The target is Desaf_3000, a UPF0235 family protein from Desulfovibrionaceae, or possibly one domain of it.

Target sequence: MKRSSATSAASALPGCVISIEPGVWRLNIWVQPGANRNEPVGLYQDCCKIKLSAPPVDNKANKALVVYIAGLLGLRKNQVLLENGLTSRRKSLLIHSATEPKWSAVMMD

The site is built mainly from strands, which supply target residues I20, E21, V24, V80 to N84, L94 and H96. Around them lie the helical N78 and Q79 and the loop residues P22, G23, G85, L86, S97 and A98.

The binder is a nanobody, with this starting sequence: QVQLQESGGGLVQAGGSLRLSCAASGSISEPALMTWYRQAPGKQREWVATMFITGTIYYASSVEGRFTLSRDNAKNTVYLQMNSLKPEDTAVYYCNLRQQFGSYWGQGTQVTVSS

The predicted pose of the binder on its target:
């Protein structure tokens, strides 16, 4: 008889993603601002490197990142929380979702 | 700013029950996660249970079936009903509220379960 844990056909998490608790993950981001368009560029150390085109104004860049990541993962923006890095290129986002996001969307390509 | 106040802790015999409350006050706009953690002396903080704004609830395996989260939106309060308590549940219990830009902690409430 198959155990209930067998329903977790879990894929390995990318180096930029850590499972925190059920339905909650931390996504570490390295932001490269001033790009022509928003795009993920792959791993940089323990972060997913993300190019952003948003202007270099305080909260506008952070809001743009939250909206962009939510869009890539197919989530509403209130499912993406900026945990740390308000003024840093290195940012930690908490992602909460009843269904595990497709993390490939925040990786390169 | 948001202030969180835990209450309802105390001393109880094994097999007993307690109900913890986490009351939030201040400028609460979009709470995303309400979480209980606990920390026993000399141990790392342990996740207990999380409620999403949508009402979805997850429990740690060590408490599932014994603990129940609920909320009263009119009072901005989350409750942790703890039944069938064991000495291993002895800890300071902390609530945490996370918003899109902000995370807030209470000061904790002590729960002691005697054998």
């Amino acid at each position: 008889m198959k155990r209930s844990s067998a329903t977790s056909a879990a894929s390995a998490l990318p180096g930029c993603v850590i499972s925190i608790e059920p339905g909650v993950w931390r996504l570490n981001i390295w932001v490269q601002p001033g790009a022509n368009r928003n795009e993920p560029v792959g791993l940089y150390q323990d972060c997913c490197k993300i190019k952003l085109s948003a202007p270099p104004v305080d909260n506008k860049a952070n809001k743009a990142l939250v909206v962009y990541i939510a869009g890539l993962l197919g989530l509403r923006k209130n499912q993406v929380l900026l945990e740390n890095g308000l003024t840093s290129r290195r940012k930690s986002l908490l992602i909460h979702s009843a269904t595990e996001p497709k993390w490939s969307a925040v990786m390169m390509d | 700013q948001v202030q969180l106040q835990e209450s309802g802790g105390g001393l109880v015999q094994a097999g007993g029950s307690l109900r913890l409350s986490c009351a939030a006050s201040g400028s609460i706009s979009e709470p995303a996660l309400m979480t209980w953690y606990r920390q026993a002396p000399g141990k790392q903080r342990e996740w207990v249970a999380t409620m999403f704004i949508t009402g979805t609830i997850y429990y740690a395996s060590s408490v599932e079936g014994r603990f129940t989260l609920s909320r009263d939106n009119a009072k901005n309060t989350v409750y942790l009903q703890m039944n069938s308590l064991k000495p291993e549940d002895t800890a300071v219990y902390y609530c945490n509220l996370r918003q899109q830009f902000g995370s807030y902690w209470g000061q904790g409430t002590q729960v002691t379960v005697s054998s």

Numbering runs sequentially along each chain and follows no antibody scheme. Every structure and every effect on binding here is computed, not measured. Substitutions are always in the binder, and each variant is made from and compared with the reference, the best design up to that point.

Is any binding benefit predicted from L33H+T50K+Q100M?

Result: None; it is a large predicted liability. In the starting binder, L33 in CDR1 rests against target V24, L81 and H96, and T50 in CDR2 hydrogen-bonds to target E21. Q100 in CDR3 hydrogen-bonds to the target backbone at K77, V80 and L82. Methionine gives up the side-chain hydrogen bonds, and histidine brings polarity to a largely greasy patch. The variant cannot be placed reliably, however, so the cause stays uncertain.

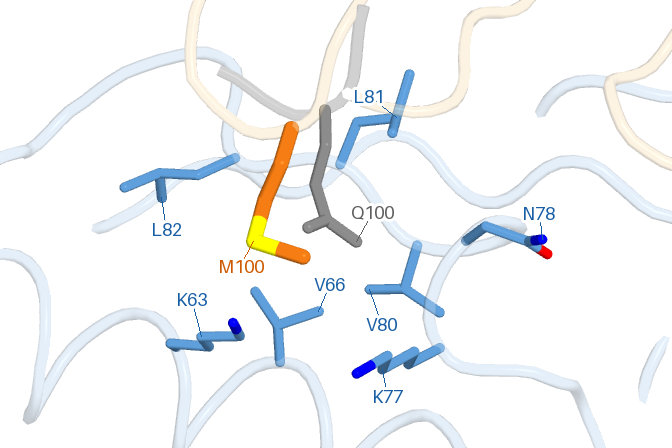
Q100M near target K77, V80, L81 and L82, with the old side chain gray, the new one orange and target residues blue. Here and below, any dashes link polar atoms that lie close in one sampled model; the text goes by what most predictions agree on, which may be fewer bonds.

True or false: E30A+L33F+F52I would boost the binder's predicted affinity.

Result: False; predicted affinity goes down. Binder position 30 has no lasting contact either way. F33 trades target V24 for Q79, while I52 in CDR2 leaves the phenylalanine's site at target G23, V24, H96 and S97 for N78. The binder moves, and its T50 switches from target E21 to H96. Reshaping both hydrophobic side chains may unseat it.

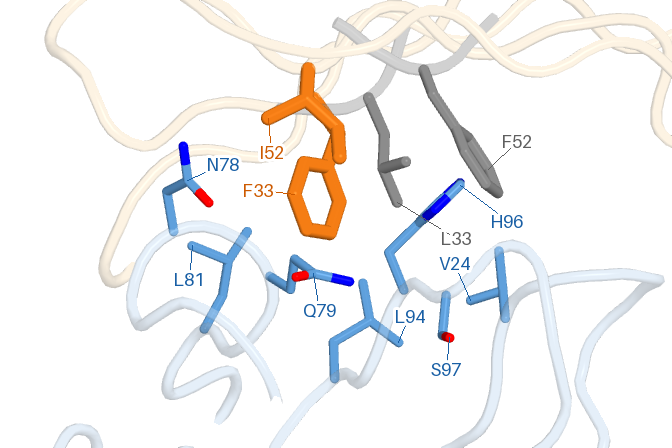
L33F and F52I with target V24, N78, Q79, L81 and H96.

Sort L33F+F52L+F101I into one of three predicted bins: stronger binder, weaker binder or no change.

Result: Weaker binder, as modelled. F33 keeps the partners that leucine had. L52 holds target H96 and S97 but loses G23 and V24, and I101 in CDR3 keeps target L82 while exchanging K63 for L86. Binder T35 gains a hydrogen bond to target E21. The contacts do not single out a culprit.

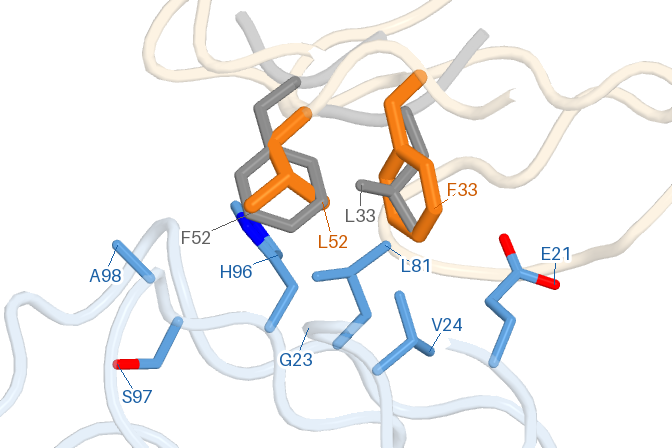
F52L and L33F with target G23, V24, L81, H96 and S97.

Is the T50N variant predicted to improve on the reference?

Result: No, the two are predicted to be roughly equal. The asparagine amide keeps the hydrogen bond to target E21 and adds one to the backbone of target P22. Binder T35 also bonds to that glutamate, but binder L33 loses target H96. Extra hydrogen bonds need not bring a net gain, and the starting design remains the reference.

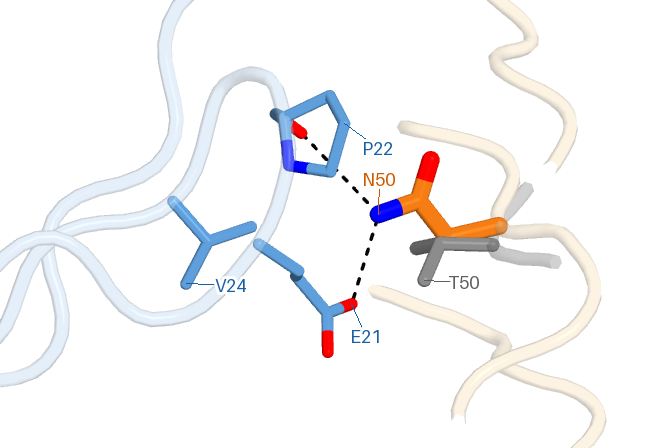
T50N with target E21, P22 and V24.

What verdict would you give T50N+F52L+Q100D for binding the target?

Result: Highly favourable; predicted binding rises sharply, and this variant becomes the reference. N50 again bonds to target E21 and P22, and L52 lies against target G23, S97 and A98. The shorter D100 gives up the glutamine's contacts with target K77, V80 and L81 but still hydrogen-bonds to the L82 backbone. The binder resettles, bringing its P31 against target N78 and L81 and its T35 into a bond with target E21.

T50N was neutral alone and F52L has appeared in a weaker variant, so the gain may come from Q100D or from the way the substitutions fit together.

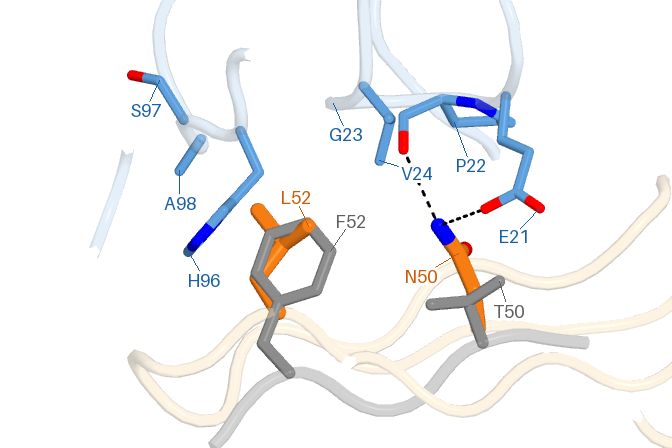
F52L and T50N with target E21, P22, G23, S97 and A98.

Does T56Y+I57E+F101K bring any predicted binding benefit?

Result: None; the predicted loss is large. In the reference, T56 touches target A98 and I57 has no stable partner. F101 pairs its backbone with target L82 and lays its ring against L82 and L86. A charged lysine is probably a poor match for those leucines, but no dependable complex emerges, and the CDR2 substitutions may share the blame.

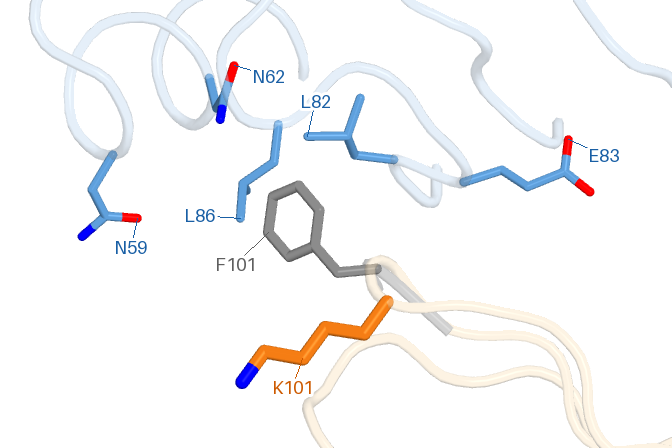
F101K with target L82, E83 and L86.

True or false: A32K+I53G+Y58L would raise predicted affinity for the target.

Result: True, predicted affinity goes up, and this is the new reference. K32 grazes target L81, where alanine had no lasting contact, and L58 only brushes target P22 and G23, where tyrosine leaned on P22. G53 replaces side-chain packing against target H96 with a hydrogen bond from its own backbone.

As the binder adjusts, its L33 meets target V24, its T54 meets target Q79, and its L52 exchanges target G23 and A98 for H96. Removing bulk may let CDR2 settle closer, though no substitution can be credited alone.

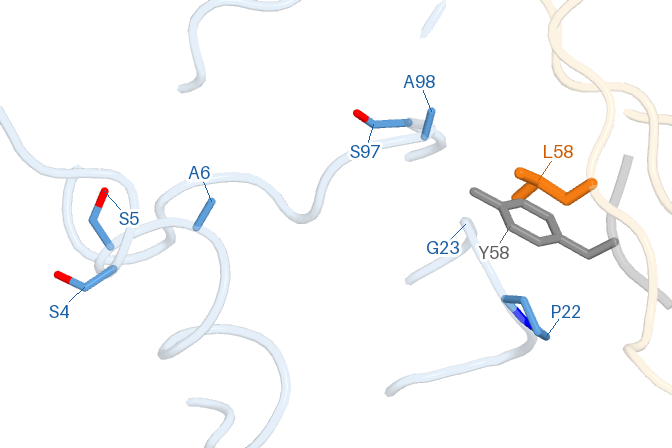
Y58L with target P22, G23, S97 and A98.

Where does L58N+D100G+F101W belong in the predictions: stronger binder, weaker binder or no change?

Result: A much weaker predicted binder. N58 contacts target P22, but G100 loses the aspartate's hydrogen bond to the target L82 backbone. W101 keeps target L82 and L86 and reaches N62 and K63, while losing E83, N84 and the backbone pairing with L82. Binder G53 also loses its bond to target H96. A flexible glycine beside a larger ring may pull CDR3 off the target strand.

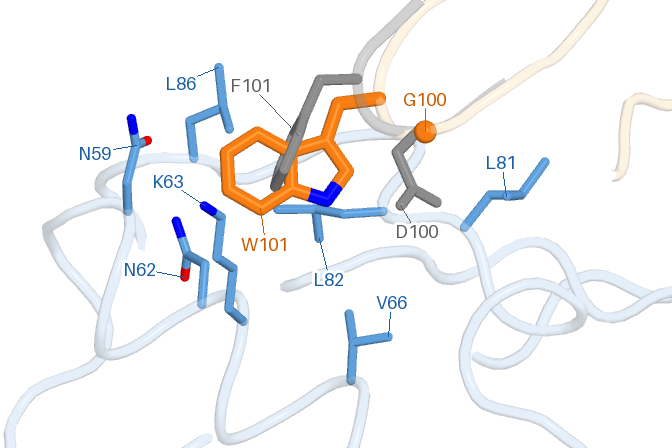
F101W and D100G near target N62, K63, L82 and L86, with the old binder overlaid on the new pose.

Would M34L+N50T+D100T be predicted to improve on the reference?

Result: No, it is a long step backward in predicted binding. Binder M34 has no consistent target contact, whereas N50 bonds to target E21 and P22, and D100 to the target L82 backbone. Short, branched threonines may not reproduce those bonds, but without a trustworthy model of the complex this remains an inference.

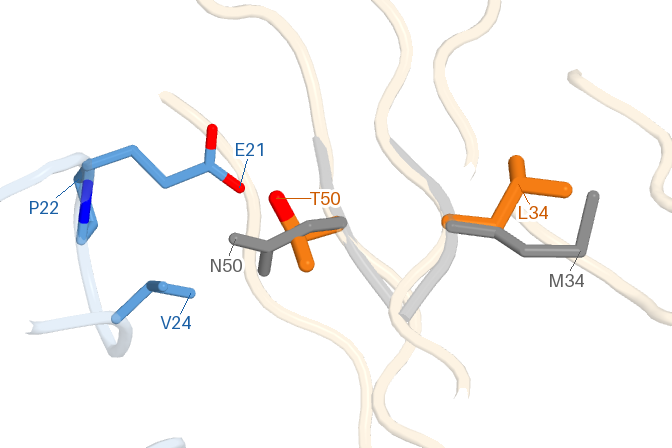
N50T and M34L near target E21, P22 and V24, with the variant overlaid on the earlier pose.

What is your verdict on T54S+R98N+Q99Y?

Result: Very unfavourable; predicted binding falls steeply. Binder R98 in CDR3 forms a salt bridge with target E21 and lies against L94, and asparagine has neither its charge nor its reach. The variant docks differently: N98 and Y99 find no lasting partner, and S54 bonds to target E21, whereas T54 touched Q79. Loss of the salt bridge is a plausible cause, though it is not isolated.

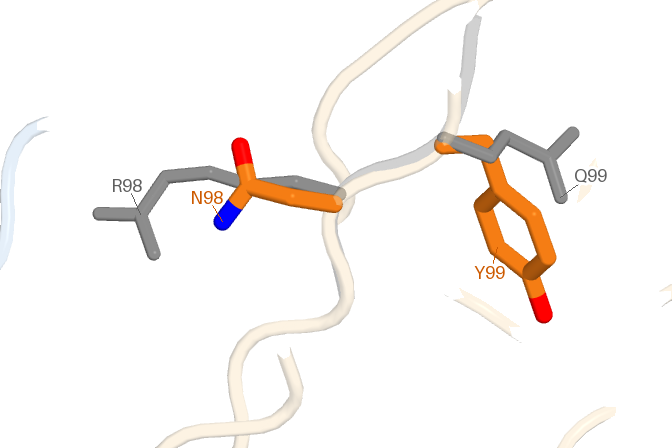
R98N and Q99Y, with the old binder overlaid on the new pose and no target residue near enough to draw.

Is there a predicted binding benefit from N50T+G53I+D100Q?

Result: None; these returns to starting residues are a large predicted liability. T50 keeps target E21 but loses the P22 backbone, and I53 touches target N78 and H96 without glycine's hydrogen bond. Q100 still bonds to target L82 and adds L81, yet binder F101 loses target E83 and N84. The added packing apparently cannot make up for what is lost.

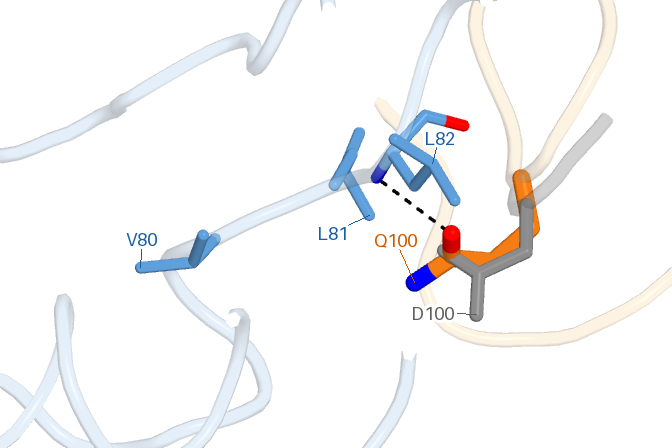
D100Q with target V80, L81 and L82.

True or false: F101H would boost predicted affinity.

Result: False; predicted affinity drops. Histidine preserves the backbone pairing with target L82 and the contacts with L82 and L86, but loses E83 and N84. This lone substitution shows that the side chain matters, probably because phenylalanine's larger, nonpolar ring covers this stretch better.

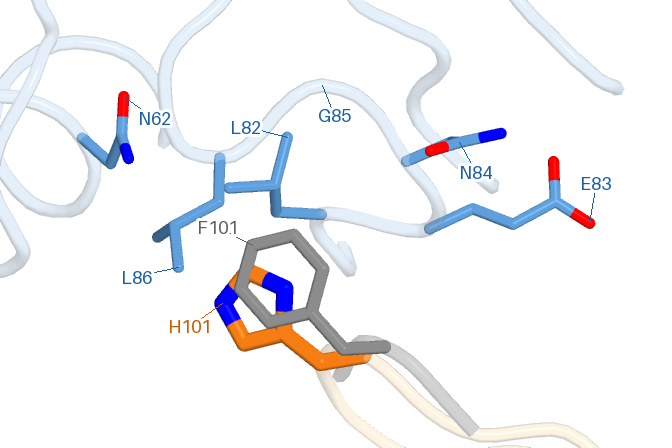
F101H with target L82, E83, N84 and L86.

Which predicted bin suits L52S+G53T+R98H: stronger binder, weaker binder or no change?

Result: Weaker binder, by a wide predicted margin. The substitutions remove the leucine lying against target H96 and S97, add a branched side chain where the binder backbone bonds to target H96, and replace the arginine paired with target E21. Histidine is shorter and mostly uncharged, so it is unlikely to keep that salt bridge. No credible placement is found, leaving each substitution's share unknown.

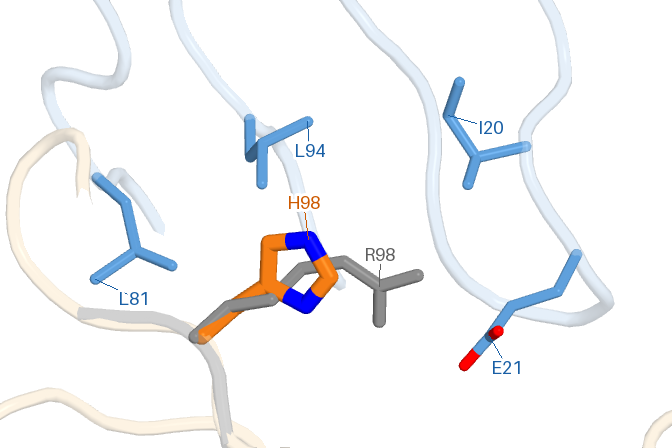
R98H near target E21, L81 and L94, with the variant overlaid on the earlier pose.

Is the L33I variant predicted to be an improvement?

Result: Yes, a predicted improvement, and it becomes the reference. In the previous reference, leucine touches only target V24, whereas isoleucine reaches V24, L81 and H96. The two are equal in size and similarly hydrophobic, so the gain likely comes from shape, with branching nearer the backbone filling this patch better.

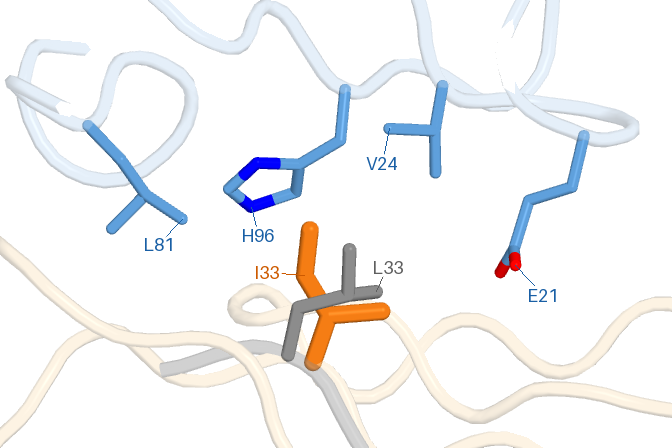
L33I with target V24, L81 and H96.

What verdict does L52T earn for binding the target?

Result: Strongly unfavourable; predicted binding goes far down. Leucine lies against target H96 and S97, while the smaller, polar threonine keeps no stable contact. The binder moves, and its T35 no longer packs against target E21. The leucine's nonpolar bulk appears to help hold the whole interface in place.

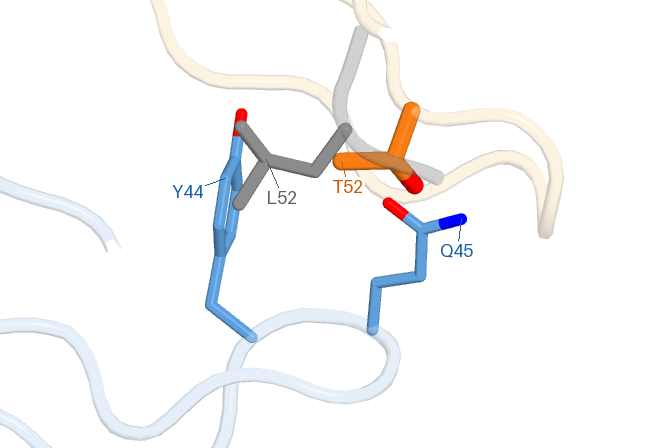
L52T with target Y44 and Q45, the old binder overlaid on the new pose.

Does I33L+N50T+L52V offer any predicted benefit?

Result: None; it carries a heavy predicted cost. L33 loses target L81, and T50 loses the target P22 backbone. V52 adds target G23 and A98 to H96 and S97, but binder T35 lets go of target E21 and binder T54 of target Q79. Undoing L33I probably explains part of the loss, and valine's wider contacts do not rescue the variant.

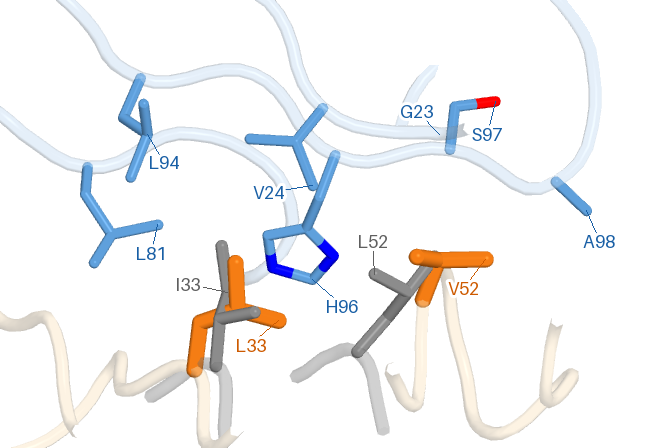
L52V and I33L with target G23, V24, L81, H96 and S97.

True or false: P31Y+I33M+D100S would strengthen predicted binding.

Result: False; predicted affinity falls sharply. Y31 keeps target N78 but loses the proline's contact with L81, and M33 trades target L81 for L94. S100 merely skims target L81 and L82, without the aspartate's hydrogen bond. Uncovering that leucine while loosening the hold on the neighbouring backbone may account for the drop.

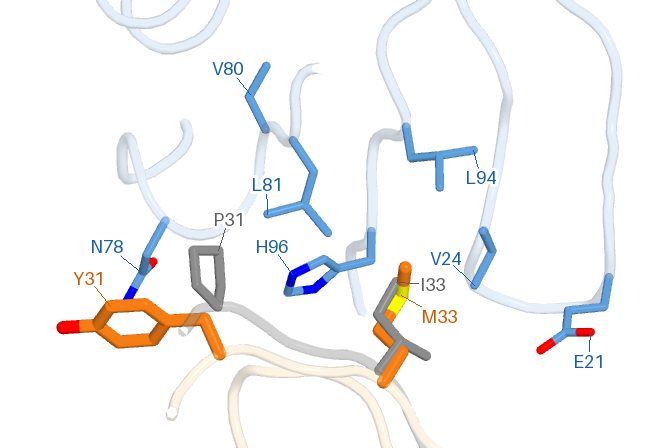
I33M and P31Y with target V24, N78, L81, L94 and H96.

Sort L52I+T56S+L58F by its prediction: stronger binder, weaker binder or no change.

Result: A weaker predicted binder. I52 keeps target H96 and S97, and S56 touches target A98 as lightly as threonine does. F58 makes fuller contact than leucine, covering target P22, G23 and A98. With no partner lost, the contacts do not explain the decline.

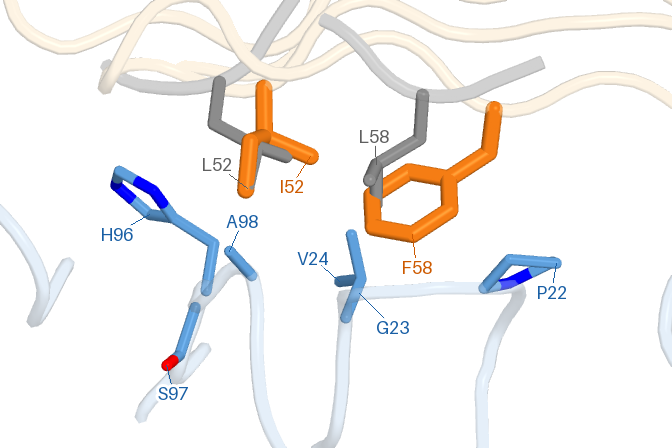
L52I and L58F with target P22, G23, H96, S97 and A98.

Is G53S predicted to improve on the reference?

Result: No, predicted binding is about level, and the reference stands. Serine keeps the backbone hydrogen bond to target H96 and adds some packing against it. The position evidently has room for a small side chain.

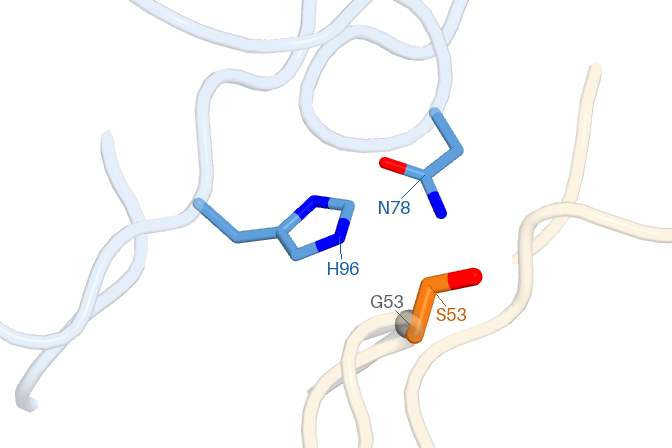
G53S with target N78 and H96.

The best design overall carries T50N+F52L+Q100D, then A32K+I53G+Y58L, then L33I. Its interface is modelled with confidence, and its predicted binding is far better than that of the starting design.

Final sequence: QVQLQESGGGLVQAGGSLRLSCAASGSISEPKIMTWYRQAPGKQREWVANMLGTGTILYASSVEGRFTLSRDNAKNTVYLQMNSLKPEDTAVYYCNLRQDFGSYWGQGTQVTVSS

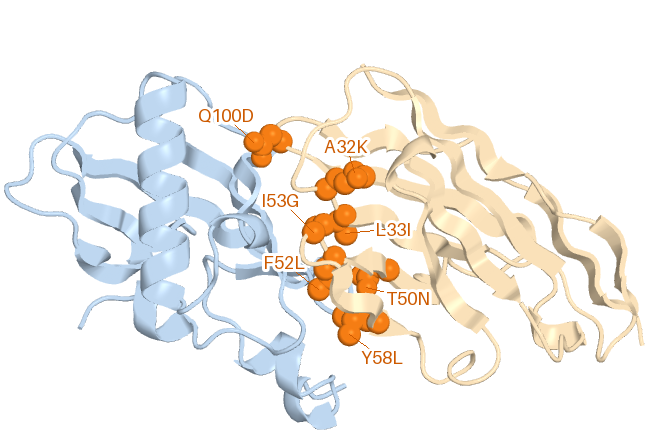
The whole final complex, with the target pale blue, the binder pale orange and side chains that differ from the start shown as orange spheres.

Against this target, the predictions favour a polar cluster around its E21, made of binder T35, Y37, N50 and the positively charged R98, with binder W47 packed alongside. Asparagine at position 50 is neutral alone but is present in every improved design.

They also favour closely fitted aliphatic side chains beside that cluster: isoleucine at binder position 33 for target V24, L81 and H96, and leucine at binder position 52 for target H96 and S97. Binder P31 helps cover target L81, and glycine or serine at binder position 53 allows a backbone bond to target H96. Along the target strand from L82, the preferred pair is binder D100, bonded to the backbone, and F101, with its ring across target L82, E83, N84 and L86.

The clearest things to avoid are threonine at binder position 52 and histidine at 101, each predicted to weaken binding by itself. Replacing binder R98 or D100 also looks risky, although those substitutions occur only in combinations. Throughout, the predictions favour side chains of the right shape that preserve the backbone hydrogen bonds, and extra contact alone is no guarantee of a gain.